User: The target is a bacterial AraC family transcriptional regulator: MREGGHRFERVRDYLHDNYMHPVTLDELARVASLSPWHFQRQFKAHFHVTPHQMLMAIRLWRAKAFLTLGMPAADVAAATGLTDQSHLTRAFTHRYGITPVRYQKQVYPR

The starting nanobody is: QVQLVESGGGLVQAEGSLRLSCLVSGDTSGAYAIGWYRQAPGKQREFVARIYLDGVKRYADSVRGRFTISKDNSKKTLYLQMGSLQPEDTAVYYCRLRSPGDYWGQGTQVTVSS

Co-folded model of the target and the binder:
Amino acid sequence: MREGGHRFERVRDYLHDNYMHPVTLDELARVASLSPWHFQRQFKAHFHVTPHQMLMAIRLWRAKAFLTLGMPAADVAAATGLTDQSHLTRAFTHRYGITPVRYQKQVYPR
Amino acid sequence: QVQLVESGGGLVQAEGSLRLSCLVSGDTSGAYAIGWYRQAPGKQREFVARIYLDGVKRYADSVRGRFTISKDNSKKTLYLQMGSLQPEDTAVYYCRLRSPGDYWGQGTQVTVSS
Repeated sequence: MREGGHRFERVRDYLHDNYMHPVTLDELARVASLSPWHFQRQFKAHFHVTPHQMLMAIRLWRAKAFLTLGMPAADVAAATGLTDQSHLTRAFTHRYGITPVRYQKQVYPR
Repeated sequence: QVQLVESGGGLVQAEGSLRLSCLVSGDTSGAYAIGWYRQAPGKQREFVARIYLDGVKRYADSVRGRFTISKDNSKKTLYLQMGSLQPEDTAVYYCRLRSPGDYWGQGTQVTVSS
């Protein structure tokens, strides 16, 4: 029987609800009803990624969707909780192998 | 301001079906997602289903395959089609809209009898 599985699903759902805002380790641990140290260890055991890795994956996934809908890259960073367009560009390119601007030109005709 | 009004709840027998509606009014510009949550007595409010701005849908594991979320933009209405209902689906169901703000409806009661 997998210990704590429901609490970590609540954390994942919380991240999907709140990725556009700053998210602290302490608030995620509270959602899981665990101390921050226990939360980080058990979250990674459950999902095989850190809480930060999951948050970033969600942010970039939603960034891709916003680019497809035609949102300018500068606005996409703010809408997904990334620091700025430079941060978005580096993280997006690392994950998807293409810059946000180039990706948008391919999927959103002018 | 955004207003969310749920309807369609009621009493239904196990294995039955029910469709919930959520009428959305007000300024929805900047919305990221809209969805359904539920809260059974004595339990935490839990995620049920969500539609993102791009149309992608997510479901809680407990309802996948039984519930379908949809929306009709012309009617500004979000739906939850609930099938194969069981007593553990008994809860108050809430509509929620996420934007820079966080908006909840007042909820609609669903009661599933055996």

Where do they meet?

Model: The nanobody covers a mostly helical surface, with the target's His16 and Asp17 on one side and its Trp61, Arg62 and Phe66 on the other. Numbering is sequential along each chain, not by antibody convention. All structures and binding effects here are computed, not measured.

User: The first mutant has threonine in place of Tyr52, methionines in place of Asp54 and Val56, and lysine in place of Arg98. Tyr52 touches target His16, Trp61 and Arg62; Asp54 pairs with Arg62; Val56 meets Trp61; Arg98 hydrogen-bonds to Asp17 and Asn18. Keep or drop?

Model: Drop it; predicted binding suffers badly. No reliable pose emerges, possibly because an aromatic ring and a salt bridge disappear together.

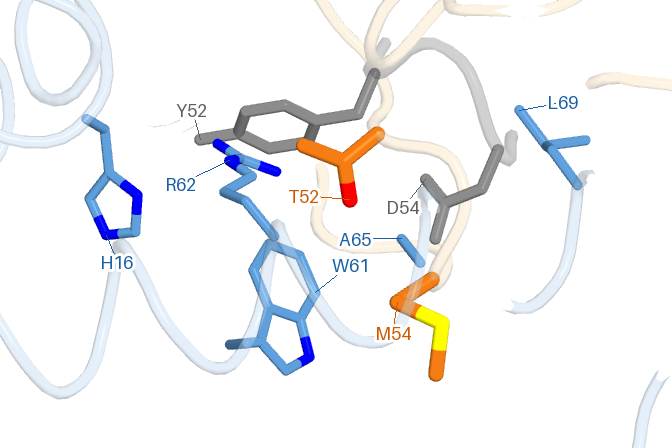
Threonine for Tyr52 and methionine for Asp54 near target His16, Trp61 and Arg62, with old side chains gray, new ones orange and target residues blue. In every panel, a dashed line is a polar contact in that particular model; some don't hold up in repeat predictions, and the text doesn't count them.

User: Next is leucine in place of CDR1's Ile34, which has no steady contact, and tyrosine in place of CDR2's Arg58, which lies against target His16 near Arg12. Would dropping this mean missing a better binder?

Model: No, expected binding falls sharply, with no settled pose. Removing a positive charge near Arg12 evidently isn't sufficient here.

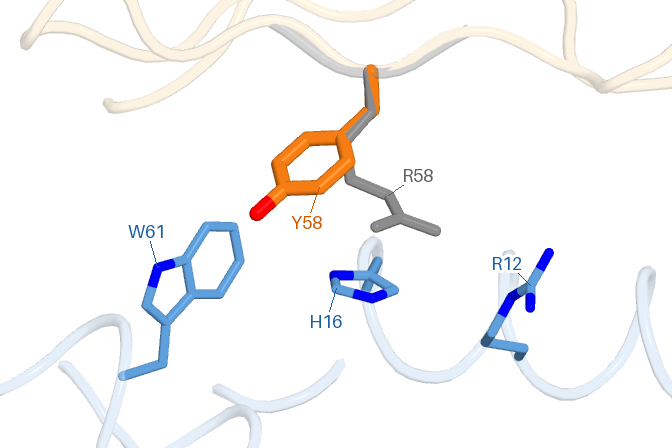
Tyrosine for Arg58 beside target Arg12, His16 and Trp61.

User: What about lysine in place of Arg50, histidine in place of Tyr52 and glutamate in place of Asp54? Arg50 rests on target His16 and pairs with Asp17; the others meet Arg62. Is binding kept, gained or lost?

Model: Likely lost, by a wide margin. The placement is uncertain although both charges survive, so side-chain reach and shape may matter.

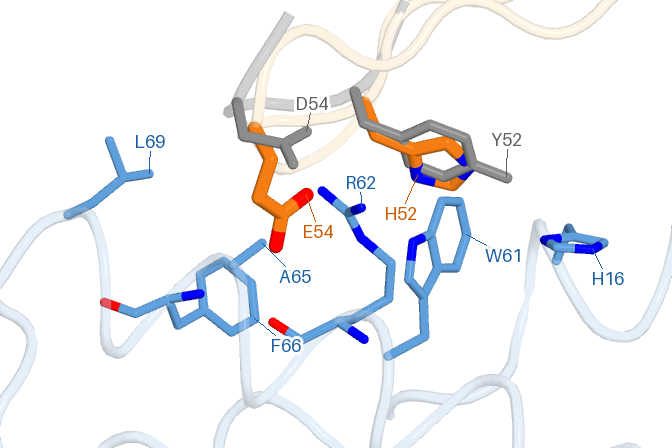
Glutamate for Asp54 and histidine for Tyr52 near target His16, Trp61 and Arg62.

User: Would you keep proline in place of Tyr52, removing its ring from target Trp61, with glutamate in place of CDR3's Ser99, which grazes target His21?

Model: Drop it; modelled binding is far weaker, without a dependable pose. Proline cannot supply tyrosine's hydrogen bond and may distort CDR2.

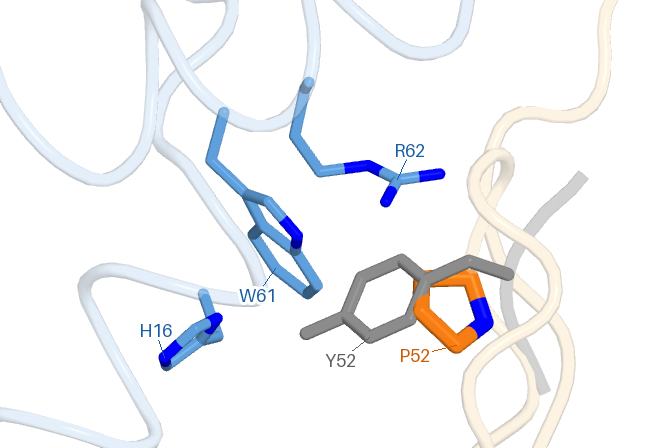
Proline for Tyr52 beside target His16, Trp61 and Arg62.

User: I'm tempted to skip tryptophan in place of Tyr52 with glutamate in place of Asp54, both neighbors of target Arg62. Would I miss anything?

Model: No, predicted binding declines steeply and no clear pose forms. Both replacements are larger, so crowding is plausible.

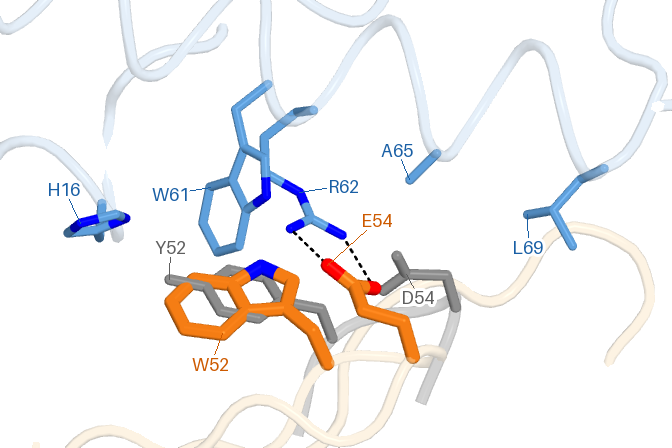
Tryptophan for Tyr52 and glutamate for Asp54 near target Trp61, Arg62 and Ala65.

User: What is expected from tryptophan in place of Tyr32, which lies on target Met20 and Phe66, plus glutamate in place of Arg58, near target Arg12?

Model: A large loss of predicted binding. The pose is unresolved, so contacts offer no explanation.

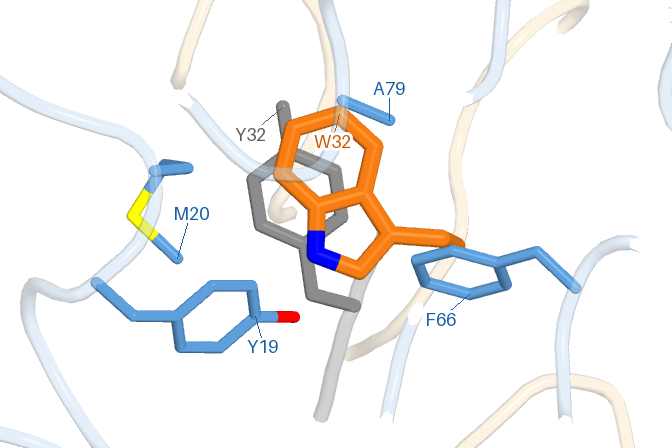
Tryptophan for Tyr32 beside target Met20, Phe66 and Ala79.

User: Take those two mutations and add phenylalanine in place of CDR1's Ala33, which has no steady contact. Keep or drop?

Model: Keep it; predicted binding improves, making this the working design. Trp32 now reaches target Ala79 too, Phe33 settles against Met20, and Glu58 hydrogen-bonds to His16, although Arg98 loses its bond to Asp17's backbone. Only Phe33 distinguishes this from the previous mutant, so its added nonpolar surface probably anchors the combination.

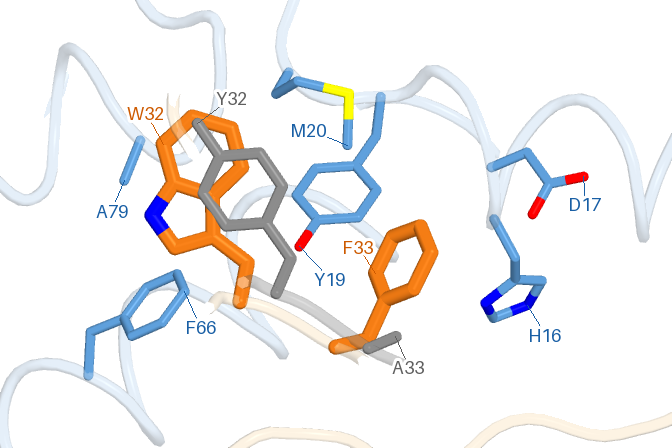
Tryptophan for Tyr32 and phenylalanine for Ala33 near target Met20, Phe66 and Ala79.

User: Now try tryptophan in place of Phe33 and glutamate in place of Arg98, both on target Met20, with serine in place of Glu58, on target His16. Would dropping it cost me a better binder?

Model: No, computed binding is much worse, with no trustworthy pose. Tryptophan may be too bulky, or Glu98 may repel target Asp17.

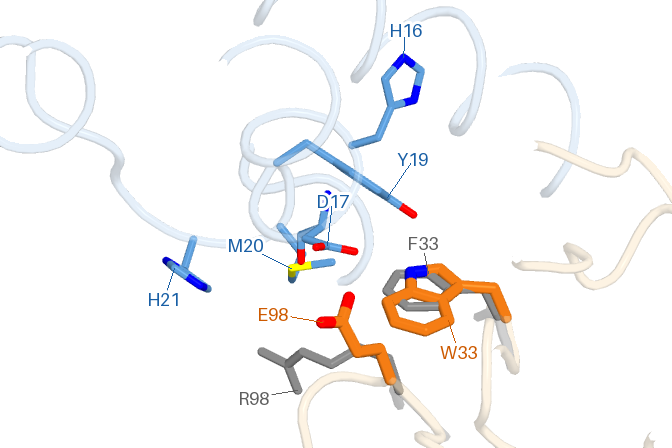
Tryptophan for Phe33 and glutamate for Arg98 near target Asp17, Met20 and His21.

User: Does binding hold, rise or fall with leucine in place of Gly30, which has no steady contact, and isoleucine in place of Leu53, which lies on target Phe66 and Leu69?

Model: It is likely to rise, and both mutations enter the working design. Ile53 keeps those partners, Leu30 makes no lasting contact, and Arg98 gains a hydrogen bond to target His21. Isoleucine may fit the greasy patch better, but neither mutation is tested alone.

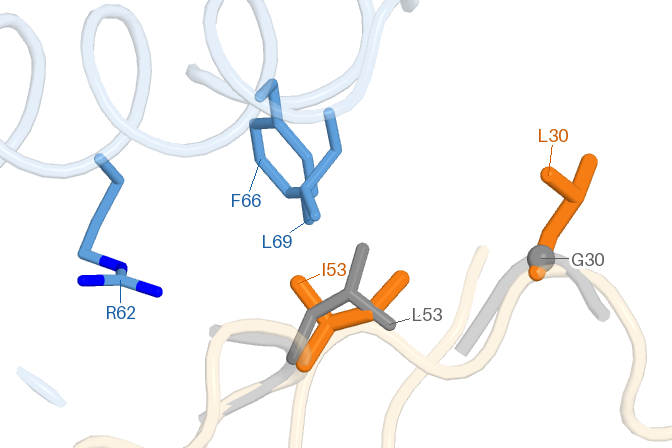
Isoleucine for Leu53 and leucine for Gly30, with target Arg62, Phe66 and Leu69.

User: Consider leucines in place of Arg50 and Asp54, serine in place of Tyr52, and lysine in place of Arg96. Both arginines pair with target Asp17, while the others meet Arg62. Keep or drop?

Model: Drop it; expected binding suffers greatly and no firm pose remains. Leucines cannot form salt bridges, so target charges probably lose their partners.

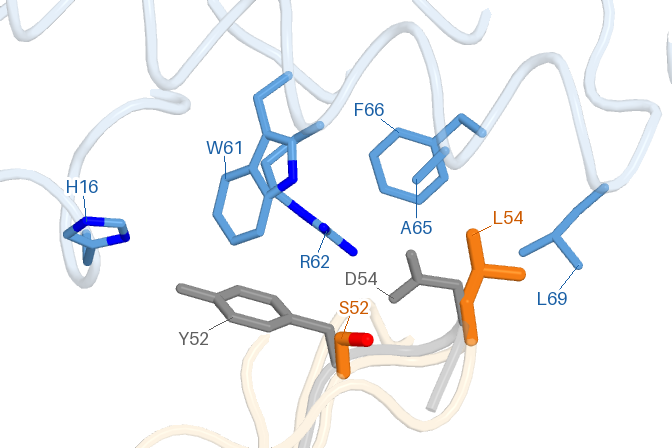
Leucine for Asp54 and serine for Tyr52 near target Trp61, Arg62 and Ala65.

User: Next come proline in place of Phe33, alanine in place of Val56, threonine in place of Arg98 and tyrosine in place of Gly101. Phe33 now only brushes target His16, Asp17, Tyr19 and Met20; Val56 meets Trp61; Arg98 meets Met20 and His21; Gly101 has no steady partner. Would skipping this lose a better binder?

Model: No, modelled binding drops heavily, leaving no convincing pose. Stripping two large side chains from around Met20 may be responsible.

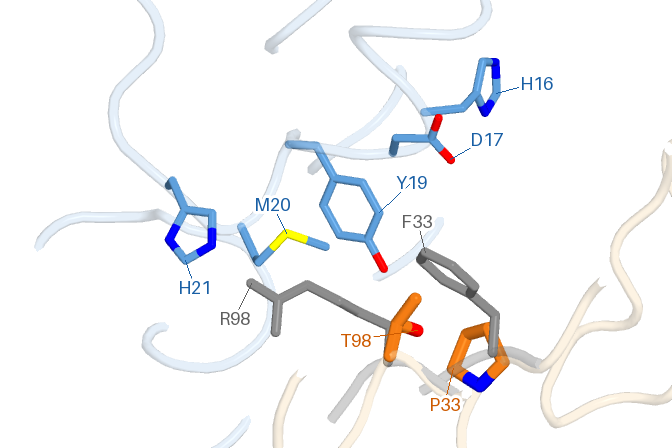
Proline for Phe33 and threonine for Arg98 near target Tyr19, Met20 and His21.

User: What should I expect from tyrosine in place of Phe33, beside target Met20, and tryptophan in place of Tyr52, against target Trp61 and Arg62?

Model: Probably a major loss of predicted binding. The pose is uncertain despite both staying aromatic, suggesting that at least one site has little spare room.

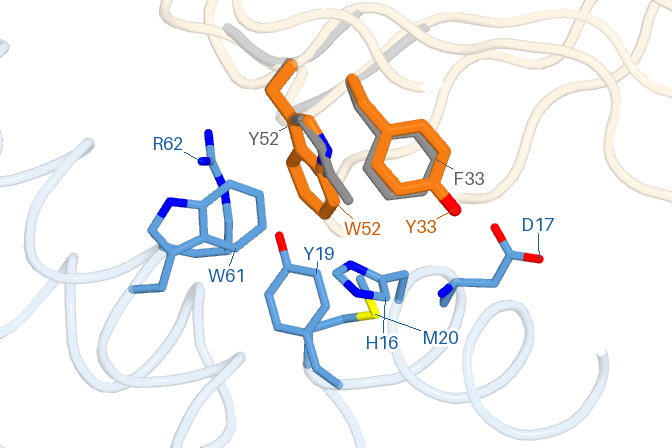
Tryptophan for Tyr52 and tyrosine for Phe33 near target Asp17, Met20, Trp61 and Arg62.

User: Would you keep isoleucine in place of Thr28 and threonine in place of Lys57? Neither original steadily touches the target.

Model: Keep them; computed binding improves, and they join the working design. Neither new residue makes steady contact, but Phe33 now presses on target Asp17 and Met20. Any benefit seems indirect, perhaps through loop shape.

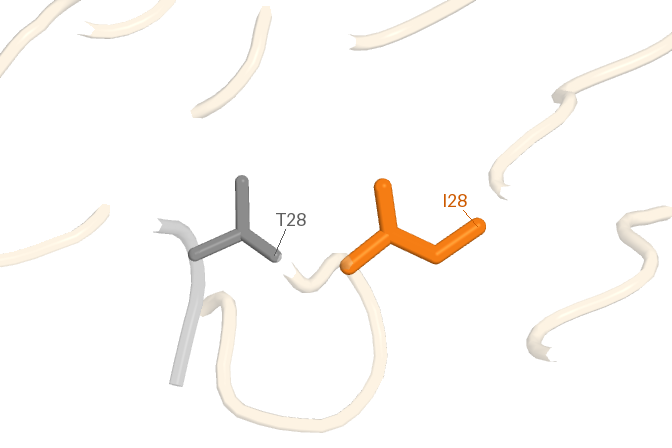
Isoleucine for Thr28, with no target residue close enough to draw.

User: Suppose we restore alanine in place of Phe33, lysine in place of Thr57 and arginine in place of Glu58. Phe33 covers target Asp17 and Met20, Thr57 has no steady partner, and Glu58 skims His16 and Trp61. Would I miss a better binder by dropping this?

Model: No, predicted binding declines. Ala33 and Lys57 make no steady contact, and Arg58 lies on target His16 near Arg12. Lost packing and charge repulsion may outweigh two gains: binder Asp61 pairs with Arg12, and Arg98 bonds to Asp17's backbone.

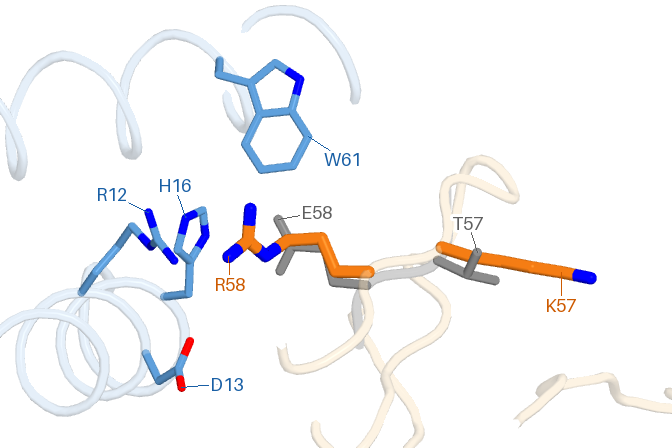
Arginine for Glu58 and lysine for Thr57, with target Arg12, Asp13 and His16.

User: Is binding kept, gained or lost with just alanine in place of Val56, on target Trp61, and tyrosine in place of Gly101, which has no steady contact?

Model: Likely kept at about the same level, so the working design stays unchanged. Ala56 only grazes target Trp61 and Arg62, and Tyr101 finds no partner. Glu58 bonding to His16 and binder Asp61 pairing with Arg12 may compensate.

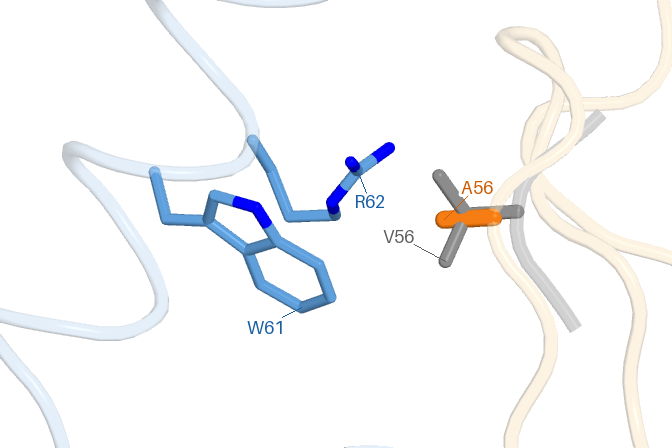
Alanine for Val56 beside target Trp61 and Arg62.

User: Combine those two with leucine in place of Ile34, which lacks steady contact, and asparagine in place of Glu58, which skims target His16 and Trp61. Keep or drop?

Model: Keep it; predicted binding improves, and all four are carried forward. Asn58 hydrogen-bonds to target His16 and Ala56 rests on Trp61, while Leu34 and Tyr101 make no steady contact. Phe33 adds target Tyr19, Arg50 bonds to Asp13's backbone, and binder Asp61 touches Glu9. The previous mutant points to Leu34, Asn58 or both; a compact neutral amide may suit this mixed-charge surface.

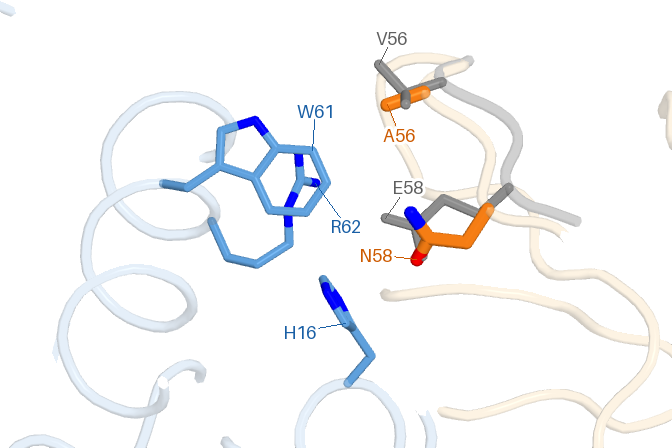
Alanine for Val56 and asparagine for Glu58 near target His16, Trp61 and Arg62.

User: Which design is best overall?

Model: That last mutant, predicted to bind far better than the start, with a confidently modelled interface: QVQLVESGGGLVQAEGSLRLSCLVSGDISLAWFLGWYRQAPGKQREFVARIYIDGATNYADSVRGRFTISKDNSKKTLYLQMGSLQPEDTAVYYCRLRSPYDYWGQGTQVTVSS

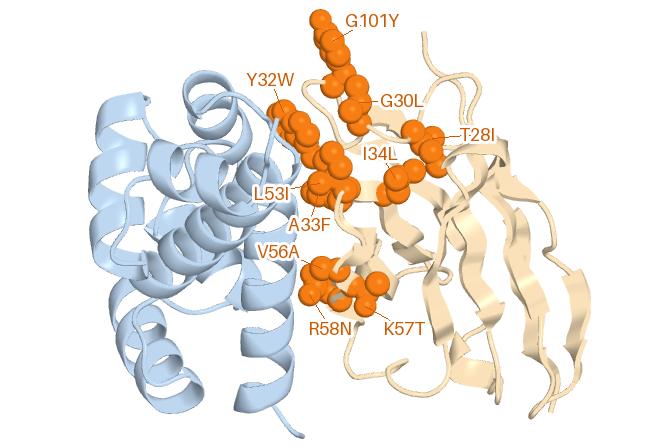
The final complex, with the target pale blue, the nanobody pale orange and changed side chains as orange spheres.

User: What does this target want from a binder?

Model: The predictions favor nonpolar cover beside paired charges. In the nanobody, that means Trp32 and Phe33 together around target Met20, an aliphatic residue at 53 against Phe66 and Leu69, and Tyr52 among His16, Trp61 and Arg62. Arg50 and Arg96 pair with target Asp17, Asp54 pairs with Arg62, and Arg98 adds cover on Met20. Position 56 tolerates alanine, and 58 appears to suit a hydrogen-bonding partner for His16 without positive charge.

They disfavor replacing Tyr52 or Phe33, or disturbing those salt bridges and Arg98, even conservatively. Those losses all involve multiple mutations, however, so each position's share remains an inference.